# Mutating a minibinder against a winged helix-turn-helix protein

The target is a winged helix-turn-helix domain-containing protein from *Latilactobacillus*.

Target sequence: MTIETNYKSLKLCKHGLPTWDAMLPVALSVASKQSSAISRKEFSEAIVNSLQLPDNLRQLKSEKYPDVNIIDSRTTFPISELTIGGLIERPKRGFYVITPLGKQLLERYGGSLTSEKIHKLPQFIQHQDELKQKGLLCQESGHKSTNKFDFQFKLLNLIFGGRSFSPVQILKTL

Starting binder sequence: SFESYSFELDGEKVEIEVSSPKEFVEEIPKDLYSDDEKQDLANEGYFEVLILRKGKKTILPFPSIEELADYILSQ

Structure prediction before any mutation:
């Protein structure tokens, strides 16, 4: 199924760029056209390219963080939402492929796919339940996930696959 | 409050700063995300990460440590 991906056909926000949730069906469509797993960088680039932005919008940088490209930054949201909902998956770290569920929902909804529909999926609900159990949601009652060692250790284990390294090897003192 | 981490990957130093969802809503520039977008993402548990690698700053929200790890490995 082919959906319209030109940015002018999407819900727009500040600067005339697409909202993150309007990019959900675009990202899923891009994933559906890949013959094999695609790297995160290639995935983000393909999403942005499919929007057909004029150069002035494509190159917009953050005023506060001049090295940050605004639309590149926004591609993280649809990729993450599709992954959490199970519409795409990671056959290995850093690479993505569409799932049978993703193909089914692209066919069913096309450009009408929304974050609301994804949030009702069992995998997304499970993700939110896990966040509540860990106290990682924004509305937690004064709780901070402030265990620096636990966050750092988990991150390094994911990056290095459990290989030996010093989890305190590099700590930035504020 | 920000949490800062440093480690070495493929011979290069990677530095990250991680905000809480509350700080994400309060401190992220409006030119990156509208107030409504920030609030929606904070309600979903997203946190902001500033990544300094190869002399380049990147600022991205992530819904989980797993997604952050995958992003770092894809670079």
């Amino acid at each position: 199924m082919t959906i319209e991906t030109n940015y002018k056909s999407l819900k727009l926000c500040k600067h005339g760029l697409p909202t993150w949730d309007a990019m959900l069906p675009v990202a899923l469509s891009v994933a559906s056209k890949q013959s094999s797993a695609i790297s995160r960088k290639e995935f983000s680039e393909a999403i942005v390219n499919s929007l057909q932005l004029p150069d002035n919008l494509r190159q917009l940088k953050s005023e506060k963080y001049p090295d940050v490209n605004i639309i590149d930054s926004r591609t993280t949201f649809p990729i993450s939402e599709l992954t959490i909902g199970g519409l795409i998956e990671r056959p290995k770290r850093g690479f993505y492929v569409i799932t049978p569920l993703g193909k089914q929902l692209l066919e069913r909804y096309g450009g009408s796919l929304t974050s609301e529909k994804i949030h009702k999926l069992p995998q997304f609900i499970q993700h939110q339940d896990e966040l509540k159990q860990k106290g990682l949601l924004c509305q937690e009652s004064g709780h901070k996930s402030t265990n620096k060692f636990d966050f750092q250790f988990k991150l390094l284990n994911l990056i290095f696959g459990g290989r030996s390294f010093s989890p305190v090897q590099i700590l930035k003192t504020l | 409050s920000f949490e800062s981490y440093s480690f070495e990957l493929d011979g290069e130093k990677v530095e990250i700063e991680v905000s809480s969802p509350k700080e994400f809503v309060e401190e992220i520039p409006k030119d990156l995300y509208s107030d409504d977008e920030k609030q929606d993402l904070a309600n979903e548990g997203y946190f902001e990460v500033l990544i300094l690698r190869k002399g380049k700053k990147t600022i991205l929200p992530f819904p989980s440590i797993e997604e952050l790890a995958d992003y770092i490995l894809s670079q």

Every structure and effect on binding here is a computed prediction, presumably a reasonable guess, and none has been measured.

## The binder's helices and first strand

Where would you place the binder mutations Glu66 to Trp and Leu73 to Val, made together: affinity-enhancing, reducing or neutral? Reducing, by prediction, so the starting design remains the running best.

In the binder's third helix, Glu66 forms a salt bridge with target Lys154 and rests on Leu158, while binder Leu73 lies against target Arg93 and Ile159. The variant cannot be placed reliably on the target. A bulky ring at 66 or a shorter reach at 73 could be responsible.

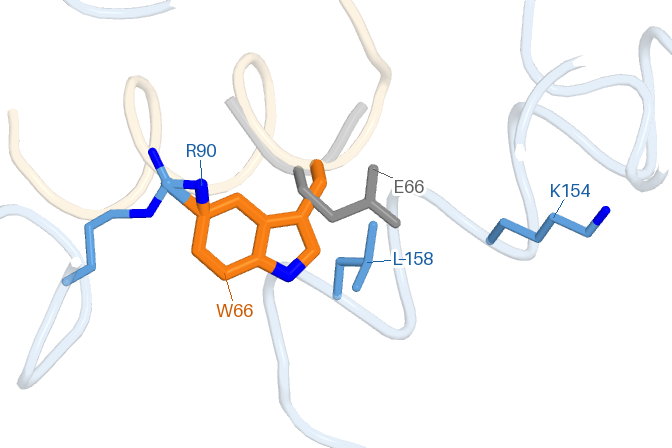
Glu66 to Trp, with the old side chain gray, the new one orange, and target Arg90, Lys154 and Leu158 blue. These views use one predicted model apiece and draw its polar contacts as dashes; only those that persist from model to model count as bonds in the text.

Is it worth changing Glu3 to Thr along with Leu41 to Met? Probably, yes. A gain in binding is predicted, and this becomes the running best.

On the first strand, Thr3 still touches target Lys148 but gives up the salt bridge. In the second helix, Met41 keeps leucine's contact with target Phe77 and leaves Trp20. Elsewhere, binder Glu37 gains a salt bridge with target Arg74, and binder Ile59 loses a backbone hydrogen bond to target Ser73. Flexible methionine may let the helix settle differently, but neither mutation can take the credit alone.

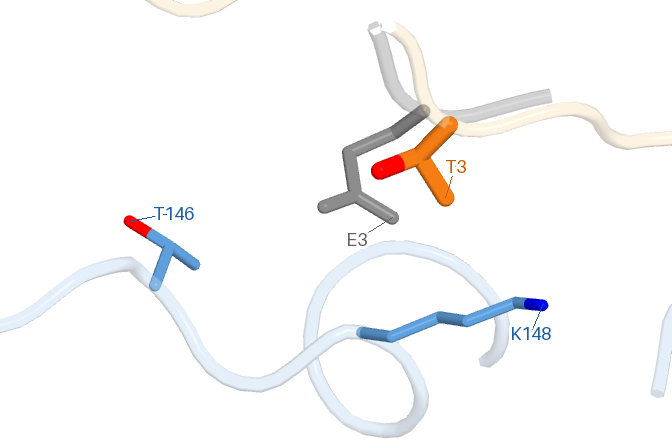
Glu3 to Thr, beside target Thr146 and Lys148.

Is binding preserved with Asn43 to Pro and Leu68 to Ile? No, it is predicted to fall sharply, and both are discarded.

The backbone of binder Asn43 hydrogen-bonds to target Gln128, and binder Leu68 sits against target Leu155. No dependable arrangement emerges for the variant. Proline tends to disrupt helices, and isoleucine suits them less well than leucine, so the second or third helix may be disturbed.

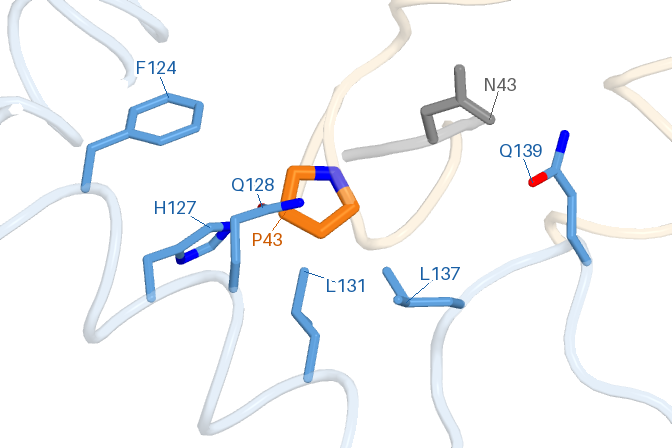
Asn43 to Pro, with the variant overlaid on the earlier design's pose, near target His127, Gln128 and Leu131.

How would you classify Phe7 to Thr? As roughly neutral for predicted affinity, so the running best keeps Phe7.

From the first strand, this ring covers target Leu156, Ile159 and Phe160, whereas threonine only grazes target Phe160 and Thr173. The contacts do not explain why that costs so little. Binder Glu66 also loses its salt bridge with target Lys154, which suggests that this pairing is dispensable.

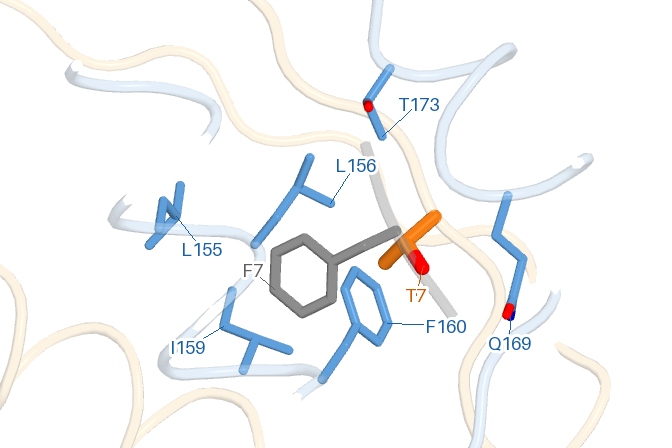
Phe7 to Thr, facing target Leu156, Ile159, Phe160 and Thr173.

## Polar side chains in the helices and loop

Would Glu37 to Arg be worth making? Probably not. Predicted binding drops steeply, and Glu37 stays.

This second-helix glutamate leans on target Trp20 and pairs with target Arg74. With arginine, the binder's position becomes uncertain. The likely reason is that the mutation turns an attraction between opposite charges into a repulsion.

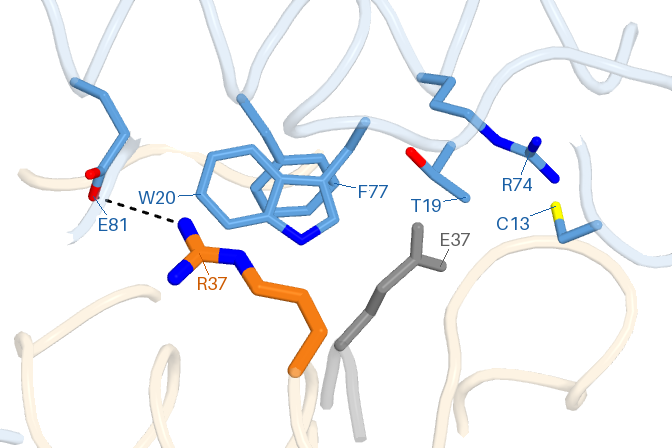
Glu37 to Arg, near target Trp20, Arg74 and Phe77.

Does binding survive Asn43 to Asp combined with Asp70 to Ala? No, a large loss is predicted, and neither is kept.

Binder Asp70, in the third helix, forms salt bridges with target Arg90 and Arg93, which alanine cannot do. Aspartate at 43 could in principle keep the backbone bond to target Gln128, but it adds a charge. The lost salt bridges are a plausible cause, though the variant yields no trustworthy complex and the trial does not separate the mutations.

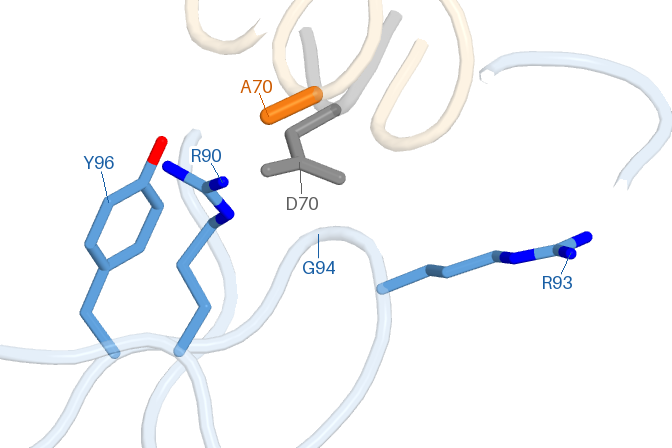
Asp70 to Ala, beside target Arg90, Arg93 and Gly94.

Does Asp31 to Gly enhance affinity, reduce it or leave it alone? It greatly reduces predicted affinity, and the running best stands.

From a binder loop, Asp31 hydrogen-bonds to target Ser62 and the backbone of Glu63, despite the nearby negative charge of that glutamate. Glycine has no side chain for these bonds and makes loops more mobile. Either effect might explain why the variant finds no convincing fit.

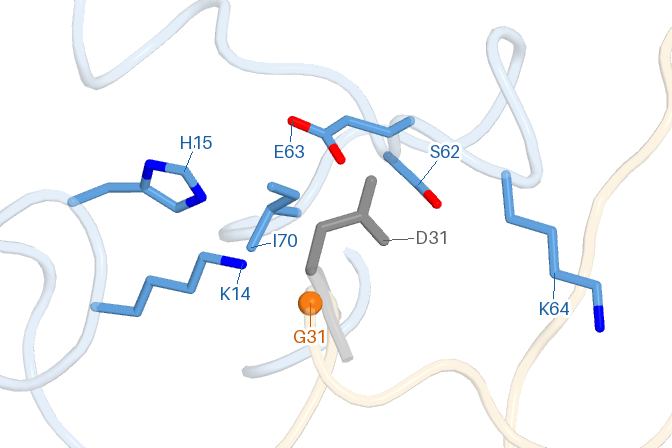
Asp31 to Gly, near target Ser62, Glu63 and Ile70.

## Around the target's Ile159 and Ser62

Is Leu73 to Ile worth the trouble? Probably, yes. Binding is predicted to improve, and Ile73 joins the running best.

Near the end of the third helix, both side chains touch target Arg93 and Ile159, so the contacts offer no explanation. Isoleucine's different branching may simply fit that surface more closely.

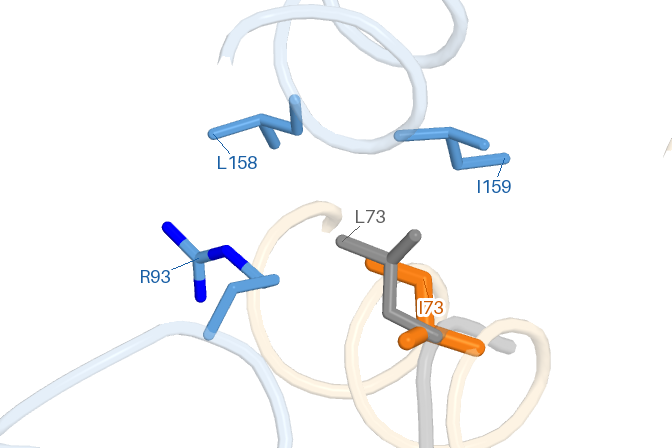
Leu73 to Ile, with target Arg93, Leu158 and Ile159.

Is binding maintained with Glu44 to Ile and Ile73 to Leu? No, it is predicted to be much weaker, and both are dropped.

Binder Glu44, in the second helix, hydrogen-bonds to target His119 and touches Phe124, although it lies near the like charge of target Glu81. Isoleucine cannot make that bond, and the variant has no reliable placement. Restoring Leu73 presumably gives back the previous gain, but the size of the fall suggests that position 44 matters too.

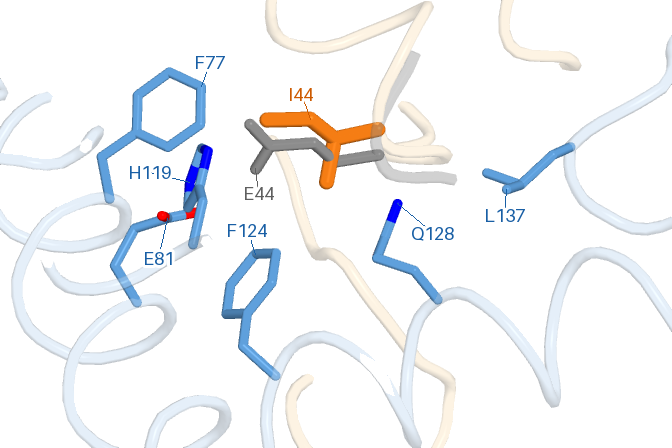
Glu44 to Ile, among target Glu81, His119 and Phe124.

Which category fits Leu9 to Val together with Pro29 to Glu? Strongly affinity-reducing, according to the prediction, so neither goes forward.

On the first strand, Leu9 rests on target Ile159 and Phe160, which the shorter valine scarcely reaches. In the loop, Glu29 retains proline's contacts with target Lys64 and Tyr65. Nearby, however, binder Asp31 loses its hold on target Ser62 and Ile70 and pairs with target Lys14. Proline's rigidity may have positioned the loop, though the thinner packing at 9 could matter as well.

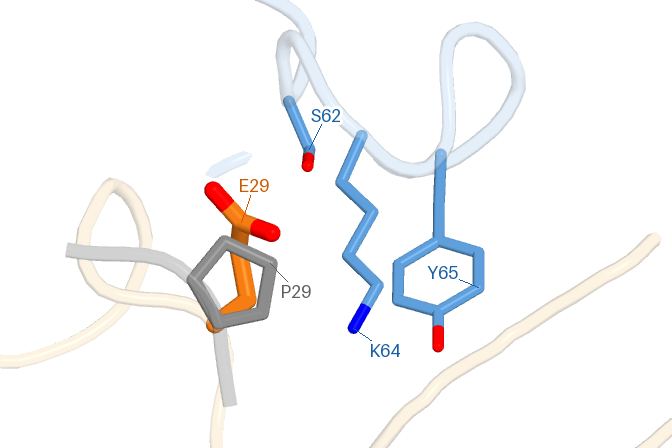
Pro29 to Glu, beside target Ser62, Lys64 and Tyr65.

Is there anything to gain from Asp31 to Gly with Asp70 to Ala? Probably not. Binding is expected to fall a long way, and both aspartates remain.

The pair removes the side chains that bond to target Ser62 and Glu63 at one site and to target Arg90 and Arg93 at another, leaving the complex poorly defined. Since Gly31 alone already causes a large predicted loss, we learn little about position 70 itself.

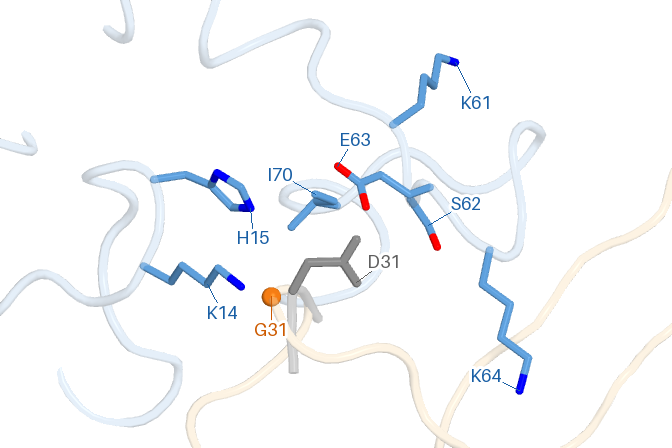
Asp31 to Gly, with target Lys14, Ser62, Glu63 and Ile70.

## Along the target from Tyr65 to Glu81

Does binding hold up with Leu32 to Val? It is predicted to be preserved and improved, giving a new running best.

This loop leucine touches target Ser62, Val68 and Ile70. Valine gives up those contacts but keeps the backbone hydrogen bond to target Arg74. Its binder neighbour Tyr33 now settles against target Ser73 and hydrogen-bonds to target Thr76 and the backbone of Arg74. The smaller residue may help by letting that tyrosine move into place.

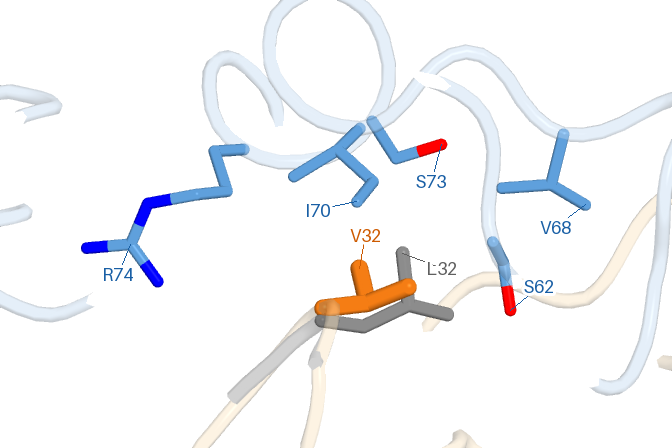
Leu32 to Val, near target Val68, Ile70, Ser73 and Arg74.

Would you call Phe24 to Met plus Asp40 to Glu enhancing, reducing or neutral? Enhancing, for predicted affinity, and both enter the running best.

Position 24, in the first helix, makes no lasting contact with the target before or after. Nor does Asp40 in the second helix, but the longer Glu40 reaches target Phe77, while also approaching the like charge of target Glu81. Binder Glu44 gains contact with target Gln128. The extra reach is a tempting explanation, but Met24 could be acting through the binder's own fold.

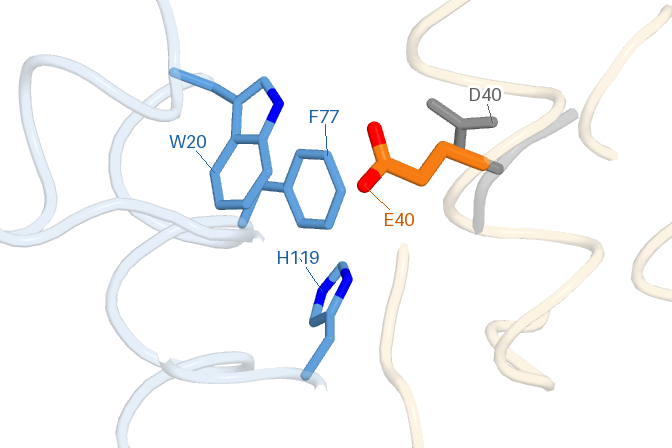
Asp40 to Glu, with target Trp20, Phe77 and His119.

Would Lys57 to Asp pay off? Not for binding. Little change is expected, and Lys57 stays.

On the fourth strand, this lysine lies against target Tyr65 and makes a backbone hydrogen bond to target Asp67. Aspartate loses both and brings a negative charge close to that same acidic residue. These changes look unfavourable, so the contacts do not account for the tolerance.

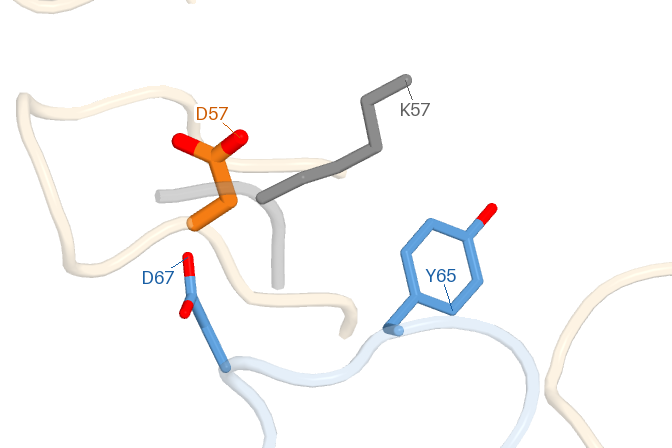
Lys57 to Asp, beside target Tyr65 and Asp67.

Is binding retained with Glu44 to Ala? No, the prediction is a large loss, and the running best keeps Glu44.

The glutamate hydrogen-bonds to target His119, touches target Phe124 and Gln128, and bonds through its backbone to target His127. Alanine merely brushes target Gln128 and Leu131. Binder Tyr33 also loses its hydrogen bonds to target Thr76 and Phe77, and new bonds elsewhere apparently fail to compensate. Together with the Ile44 trial, this suggests that a long polar side chain is valuable here, even beside target Glu81.

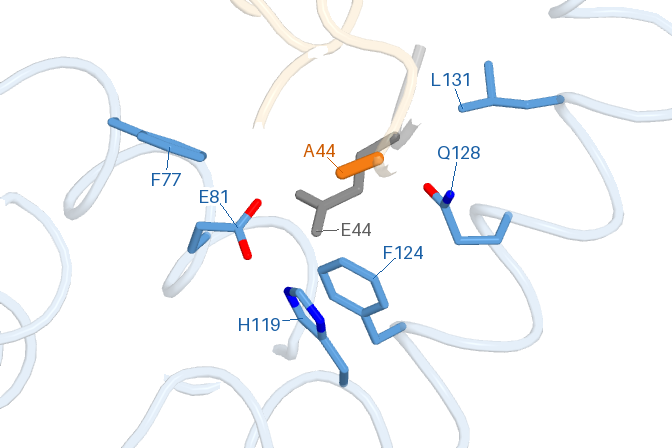
Glu44 to Ala, among target His119, Phe124, Gln128 and Leu131.

## The interface as a whole

The overall best design carries Glu3 to Thr, Phe24 to Met, Leu32 to Val, Asp40 to Glu, Leu41 to Met and Leu73 to Ile. It is predicted to bind far better than the starting design.

Final binder sequence: SFTSYSFELDGEKVEIEVSSPKEMVEEIPKDVYSDDEKQEMANEGYFEVLILRKGKKTILPFPSIEELADYIISQ

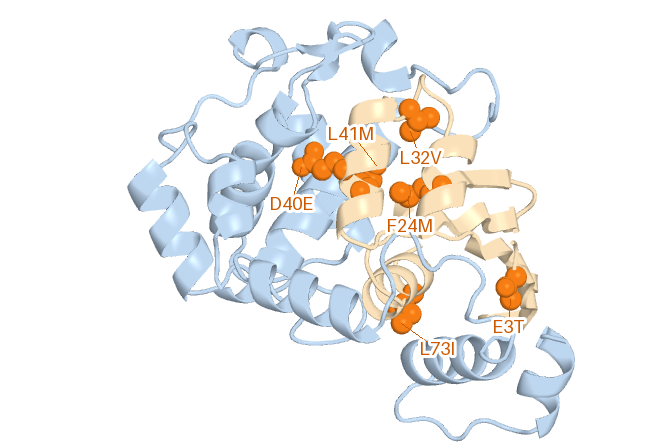
The final complex, with the target pale blue, the binder pale orange and the side chains that differ from the start as orange spheres.

So what does this target want from a binder? The predictions most clearly favour acidic side chains with specific partners: Asp31 for target Ser62 and Glu63, Glu37 for target Arg74, and Glu44 for target His119. Binder Asp70, facing target Arg90 and Arg93, probably belongs with them, although it is never mutated alone.

They also favour Ile73 against target Ile159, and a compact Val32 with Tyr33 lying along target Ser73 to Phe77. Binder Glu40 and Met41 appear to suit target Phe77, but each arrives with a companion mutation. Binder positions 7 and 57 tolerate the replacements tried.

The predictions argue against reversing the charge at 37 or cutting back the side chains at 31 and 44. On the weaker evidence of paired mutations, they also discourage putting proline into the second helix, replacing the loop's Pro29 or shortening Leu9.